A proline, set just after a glycine and an isoleucine in a loop between helices, marks this site on the carrier domain of the non-reducing polyketide synthase ausA from Penicillium brasilianum. Acidic side chains flank the loop, and the binder is a nanobody. All structures and binding outcomes here come from computation, not measurement.

Target: SSNGDDLRTVQAMLSELLGIPTSEIPASASLADVGVDSLMNTEVLSEIKNRFQVVITKSELTAIEDVGALVQRIFPGR

Starting nanobody: QVQLQESGGGLVQAGGSLRLSCAASGRITRFYQMGWYRQAPGKERELVATIRIGGSTNYADSVRGRFTIARDNAKNTVYLQMNSLNPEDTAVYYCNALRYEYRDGTVDDYWGQGTQVTVSS

In silico complex, binder last:
């Protein structure tokens, strides 16, 4: 996939989980600011595993600064 | 399946302050916008203040500088600090929460039952 396609894919997942429009989820948005916090971590990690077959630990997720960094973790080699 | 519960309303003298709270409970735990509307008898419901999940706020002109909205995303709770109240602020205040549904592009809205604020002179 292209970098733009990868971003859009992660944005769609987050929009479905968090109930926010994708326009509120730019690559530069912090995960905390869009609502990915300790209450959501398990659900987000489970969805990443189910959709992308990528296992991310809770420690890794809390260290990821923004949506763009999450995209790179899910789709590395960019 | 979402319930919005307001608290903190009451009777206050002009010049006074009140702090309203609204907690969301139920199966839906995230809302991209929460806020407050008010309705005085015989008038249409009007916007008071909103806050986005990222912290961006919007205020009606009539309350700007006197009211402050804040939210605690972890608790799904929104607060309205109301200072320098005057009799024209008398109204039922309603909590509102918005959720975007990605699958069909619609916005679902949820409303509380309202809490009365009465400002006496």
């Amino acid at each position: 996939s292209s970098n733009g396609d990868d971003l859009r894919t992660v944005q769609a997942m987050l929009s479905e989980l968090l109930g926010i429009p994708t326009s509120e989820i730019p690559a530069s948005a912090s995960l905390a600011d869009v609502g990915v916090d300790s209450l959501m971590n398990t659900e987000v990690l489970s969805e990443i595993k189910n959709r992308f077959q990528v296992v991310i630990t809770k420690s890794e997720l809390t260290a990821i600064e923004d949506v763009g960094a999450l995209v790179q973790r899910i789709f590395p080699g960019r | 399946q979402v319930q919005l519960q307001e608290s903190g309303g009451g009777l206050v003298q002009a010049g006074g302050s009140l702090r309203l709270s609204c907690a969301a409970s139920g199966r839906i735990t995230r809302f991209y916008q929460m806020g407050w509307y008010r309705q005085a008898p015989g008038k249409e419901r009007e916007l008071v203040a909103t806050i986005r999940i990222g912290g961006s706020t919007n205020y009606a002109d009539s309350v700007r500088g006197r009211f402050t909205i804040a939210r605690d995303n972890a608790k799904n709770t929104v607060y309205l600090q109301m200072n320098s109240l005057n009799p024209e602020d008398t109204a039922v205040y309603y909590c509102n929460a918005l959720r975007y549904e990605y699958r069909d592009g619609t916005v679902d809205d949820y409303w509380g039952q309202g809490t009365q604020v009465t400002v006496s002179s």

Numbering runs sequentially along each chain, not by an antibody scheme. Replacements are always in the binder, and each variant is made from and compared with the template, the best design so far.

## Variant 1

T29R with G54S, assessed against the target, gives a predicted gain in affinity. In CDR1, T29 grazes target M40, whereas R29 has no steady contact. In CDR2, position 54 only brushes target D33 before and after. These contacts do not explain the gain. Both replacements enter the template.

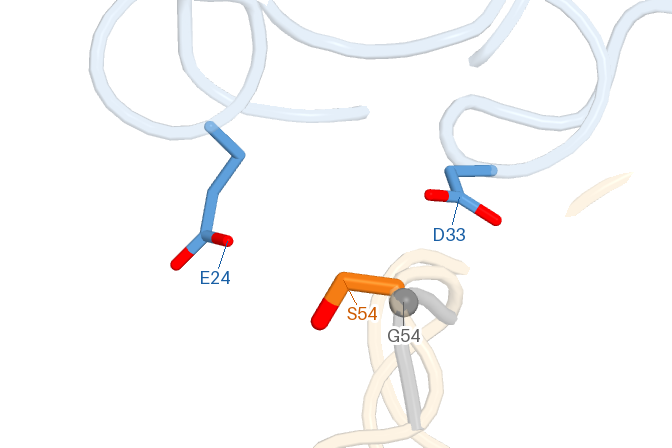
G54S beside target E24 and D33, with the old side chain in gray, the new in orange and target residues in blue. Here and below, any dashes link polar atoms that lie close in one sampled model; the description keeps to bonds found in a majority of the models.

## Variant 2

R99H with Y102F leaves the modelled hold on the target looser. In the template's CDR3, R99 hydrogen-bonds to the backbone of target E16 and L18 and lies against G19, while Y102 rests on target A12, S15, E16 and T22. The variant has no reliable pose. Histidine may be too short to replace arginine, but the lost tyrosine hydroxyl could also matter.

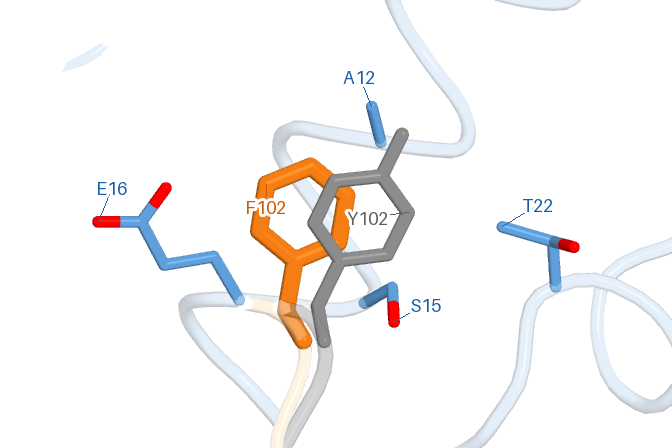
Y102F with target A12, S15, E16 and T22.

## Variant 3

With R52K and Y100A, predicted binding comes out far weaker than for the template, and the binder cannot be placed confidently. R52 in CDR2 normally forms a salt bridge with target E24. Y100 in CDR3 covers target I20 and P21 and makes a backbone-to-backbone hydrogen bond with G19. Lysine keeps its position's charge, whereas alanine gives up a whole ring, the likelier cost.

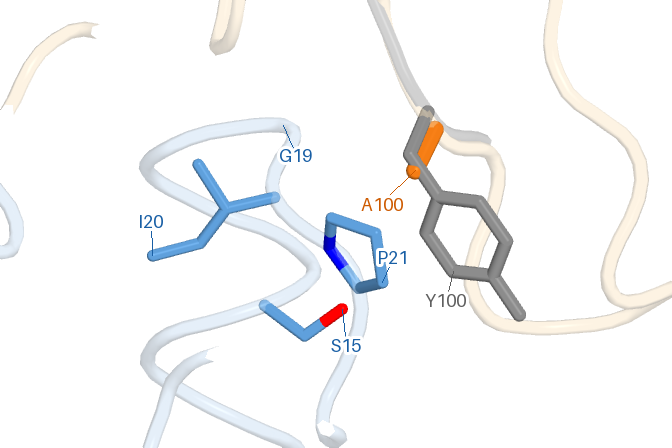
Y100A with target S15, G19, I20 and P21.

## Variant 4

On this prediction, R99S with Y102F would make binding much weaker. No dependable pose emerges. Only position 99 differs from variant 2, so serine fares worse there than histidine, perhaps because it falls further short of the target backbone that arginine reaches.

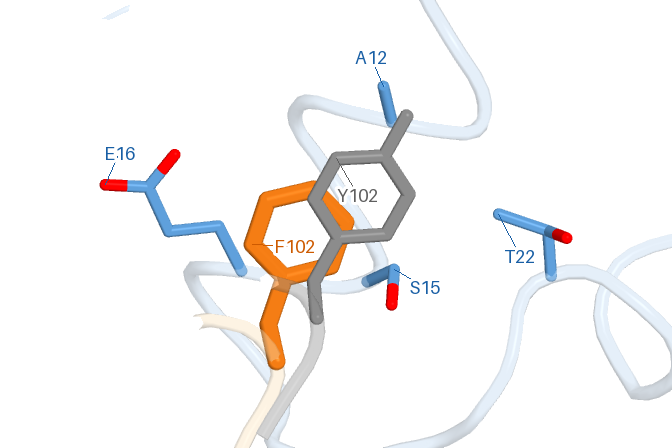
Y102F near target A12, S15, E16 and T22.

## Variant 5

The pair modelled here is S54G and Y100A, and it appears to impair binding, leaving the pose uncertain. Restoring glycine alters only a glancing contact with target D33. Two losses now share Y100A, which suggests that a methyl group cannot stand in for a ring against target I20 and P21.

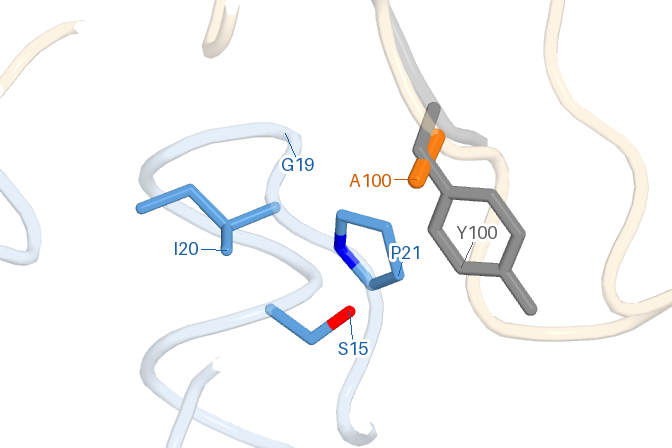
Y100A near target S15, G19, I20 and P21.

## Variant 6

E101Y, T106S and V107F together yield a computed gain in affinity. None of the three original CDR3 residues touches the target steadily, and of the new ones only F107 does, settling against target P21. Aromatic rings pack well on proline, a plausible source of the gain, though removing a negative charge near an acidic target may also help. All three are carried forward.

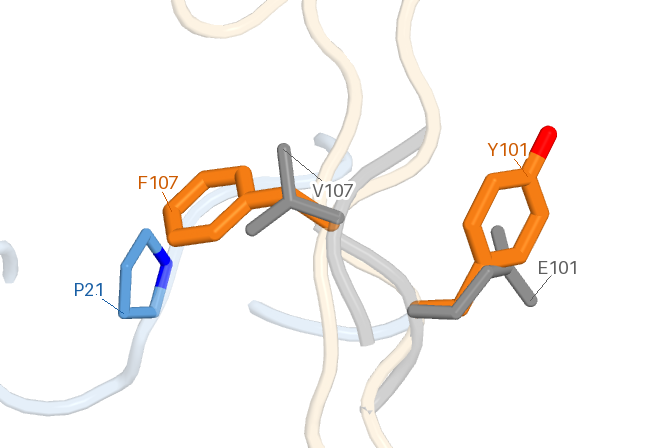
V107F and E101Y with target P21.

## Variant 7

R52L with Y102F loosens the predicted hold relative to the template. L52 loses the salt bridge to target E24 and finds no other partner, while F102 keeps all of the tyrosine's neighbours on the target. The uncompensated loss at position 52 is the visible difference, but the missing hydroxyl cannot be ruled out.

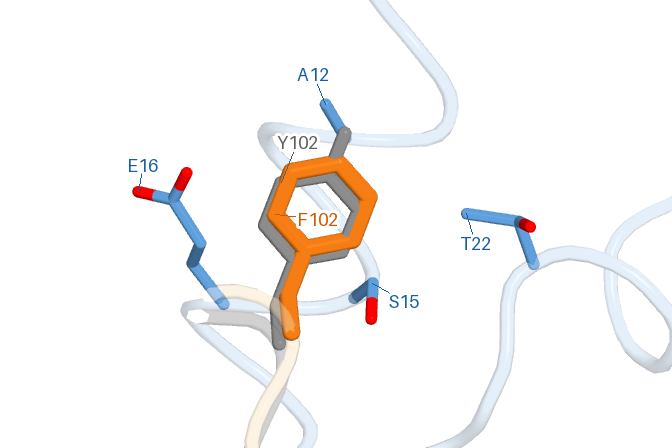
Y102F alongside target A12, S15, E16 and T22.

## Variant 8

With R30S and Y32W, both in CDR1, computed binding is weaker than for the template. R30 lies along target L18 and M40, hydrogen-bonds to the G35 backbone and pairs with D37. S30 offers just a hydrogen bond to the backbone of target L18. W32 still covers target I20, P21 and E24 but lacks the tyrosine's hydrogen bond to E24. Losing arginine's reach and charge seems the greater cost.

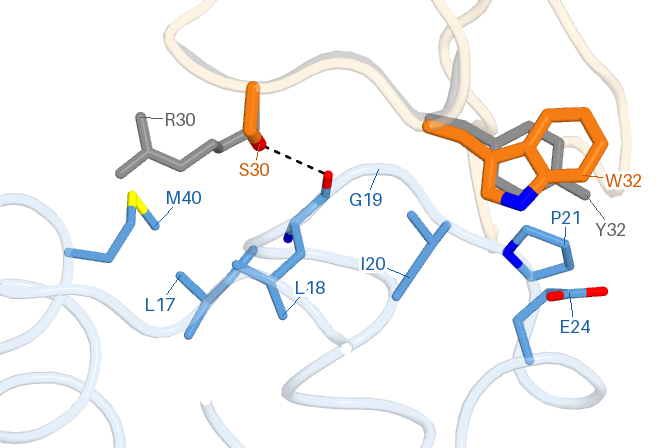
Y32W and R30S with target L17, L18, G19, I20, P21, E24 and M40.

## Variant 9

Y32I with Y100G is predicted to make binding far weaker, and no trustworthy pose remains. Both tyrosines lie on target I20 and P21 in the template, so the loop loses two aromatic partners at once. Glycine may also loosen the binder backbone where it bonds to target G19.

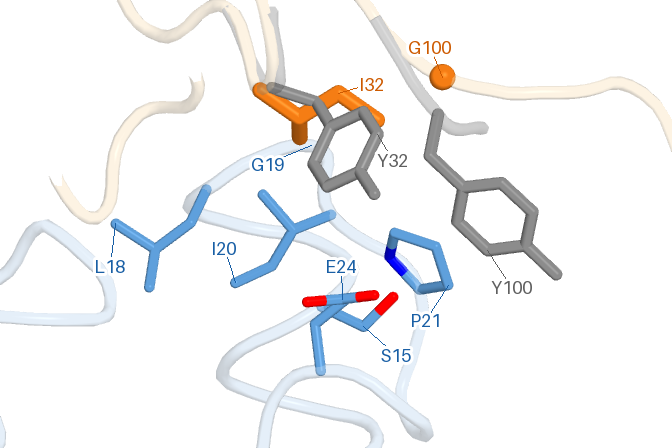
Y32I and Y100G laid onto the template's pose, with target S15, L18, G19, I20, P21 and E24.

## Variant 10

Modelling I53V with F107L appears to leave binding about unaffected. In CDR2, I53 touches target V34 and G35, whereas V53 touches I20 and V34. L107 loses the contact with target P21. Either that contact contributes little or the two changes offset each other. The template is retained.

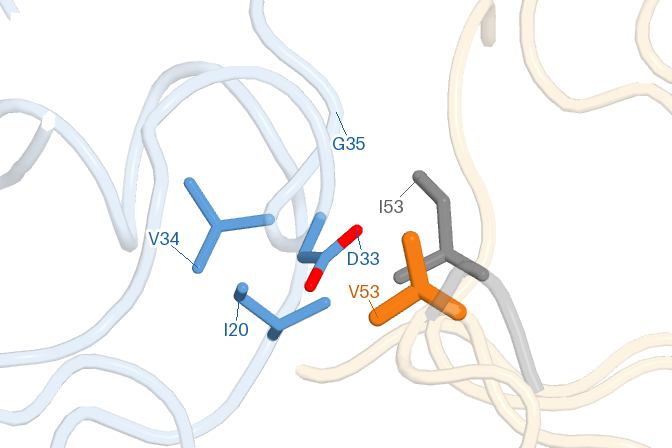
I53V with target I20, D33, V34 and G35.

## Variant 11

R99Y with Y102F brings a predicted loss in affinity. Y99 makes no steady contact, and F102 keeps only target S15 and E16. Elsewhere, Y100 loses its backbone bond to target G19, and I53 leaves target G35. This wider slippage suggests that R99 helps seat CDR3, although position 102 changes too.

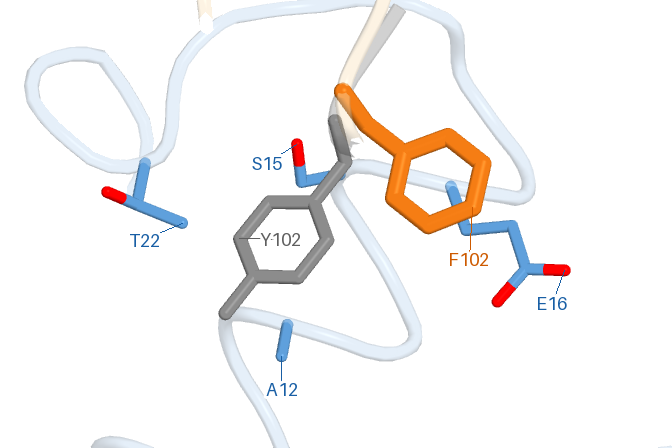
Y102F beside target A12, S15, E16 and T22.

## Variant 12

R99N with Y102R leaves the modelled hold far looser, with no settled pose. Moving the arginine along CDR3 apparently does not preserve its role. Asparagine may not reach the backbone of target E16, and R102 puts a flexible, charged chain where a flat ring rests on the target helix.

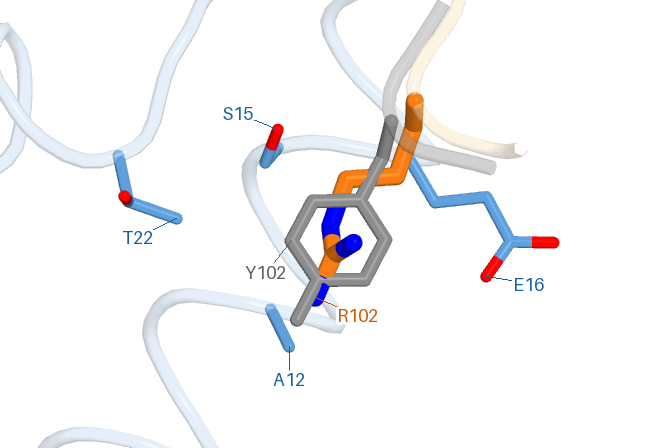
Y102R with target A12, S15, E16 and T22.

## Variant 13

With R30M and F107M, predicted binding comes out much weaker, and the placement is unreliable. Methionine is long and nonpolar but cannot form R30's salt bridge with target D37. F107's ring on target P21 also goes, but its removal is tolerated in variant 10, pointing to position 30 as the likelier cause.

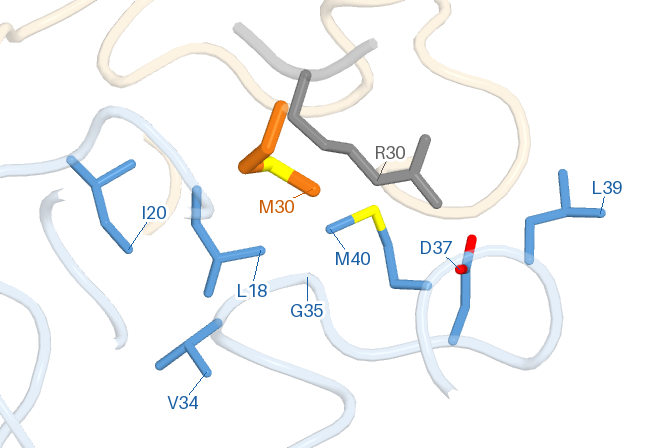
R30M with target L18, I20, V34, G35, D37, L39 and M40.

## Variant 14

On this prediction, Y32F with D104R would make binding stronger. F32 keeps the packing on target I20, P21 and E24 without the hydrogen bond to E24, so that bond appears dispensable. Position 104 in CDR3 has no steady contact before or after, though reversing its charge may suit the acidic target at a distance. Both replacements join the template.

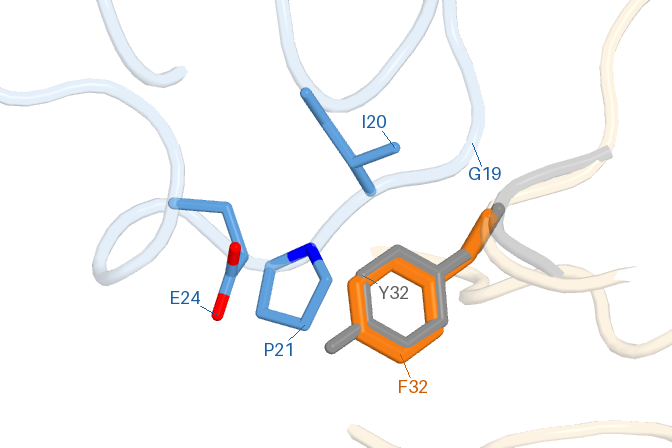
Y32F with target G19, I20, P21 and E24.

## Variant 15

The combination of F32W, R99E and Y102R appears to impair modelled binding severely, and no pose is credible. Glutamate cannot donate R99's hydrogen bond to the backbone of target E16 and may be repelled by that residue's side chain. The ring on the target helix is also lost and the one on target I20 and P21 enlarged, so the causes cannot be separated.

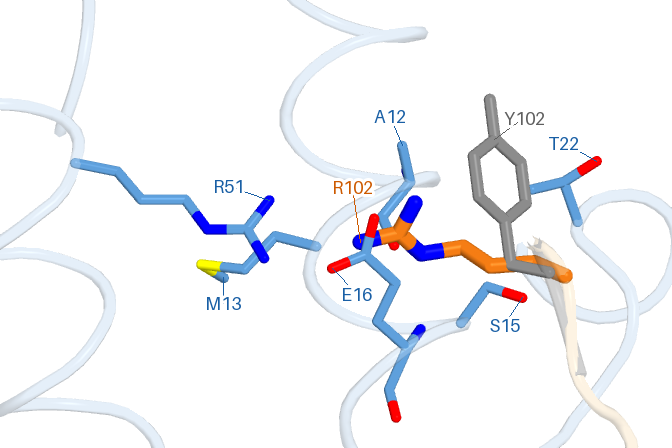
Y102R laid onto the template's pose, with target A12, M13, S15, E16, T22 and R51.

## Variant 16

R29E with F32L gives a large predicted loss in affinity and an unresolved pose. R29 only skims target L39, but an acid here may be unwelcome near target D37. Leucine removes the flat ring over target I20, P21 and E24, as isoleucine does in variant 9. Either could contribute.

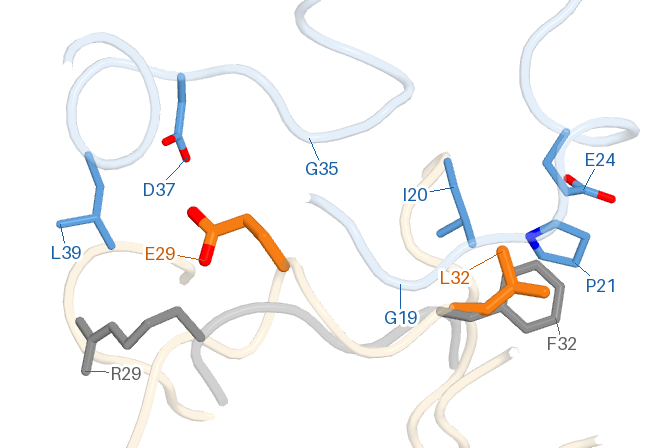
F32L and R29E laid onto the template's pose, with target G19, I20, P21, E24, G35, D37 and L39.

## Variant 17

R52K with I53F tightens the computed hold on the target. K52 gives up the salt bridge to target E24. F53 keeps target V34, leaves G35, and spreads onto I20 and E24. The broader packing plausibly outweighs the lost bridge, and lysine's tolerance here strengthens the suspicion of Y100A in variant 3. Both replacements are kept.

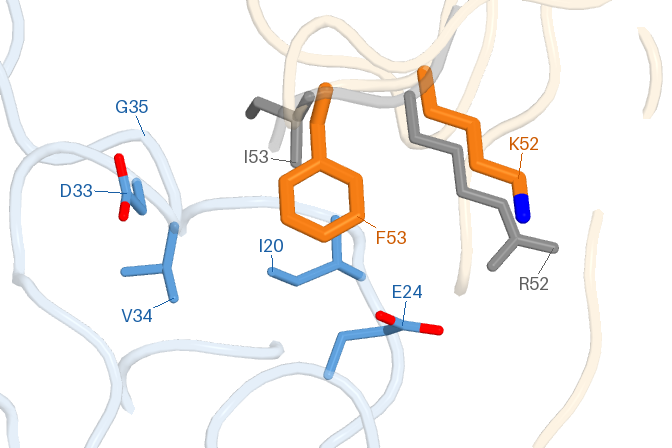
I53F and R52K with target I20, E24, D33, V34 and G35.

## The resulting design

Variant 17 is the best overall, with a confidently modelled interface and predicted binding far stronger than at the start. It carries T29R, Y32F, R52K, I53F, G54S, E101Y, D104R, T106S and V107F.

Final nanobody: QVQLQESGGGLVQAGGSLRLSCAASGRIRRFFQMGWYRQAPGKERELVATIKFSGSTNYADSVRGRFTIARDNAKNTVYLQMNSLNPEDTAVYYCNALRYYYRRGSFDDYWGQGTQVTVSS

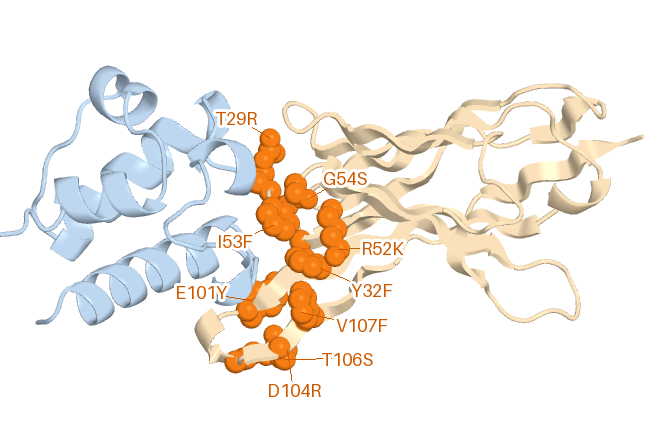
The final complex, with the target in pale blue, the binder in pale orange and side chains that differ from the start as orange spheres.

The predictions favor aromatic rings around target I20 and P21, supplied by binder F32, F53 and Y100, with F107 a less essential addition. They favor two arginines: binder R30, pairing with target D37 and lying on L18 and M40, and binder R99, reaching the backbone of target E16. Binder Y100 also bonds to the backbone of target G19, and Y102 rests on target A12, S15, E16 and T22. Polar bonds to target E24 appear negotiable.

The changes to avoid are small side chains at binder position 100, aliphatic residues or tryptophan at 32, new acidic residues near the site, and replacement of R30, R99 or Y102. Each accompanies weaker predicted binding, but always alongside another replacement, so their individual roles remain inferences.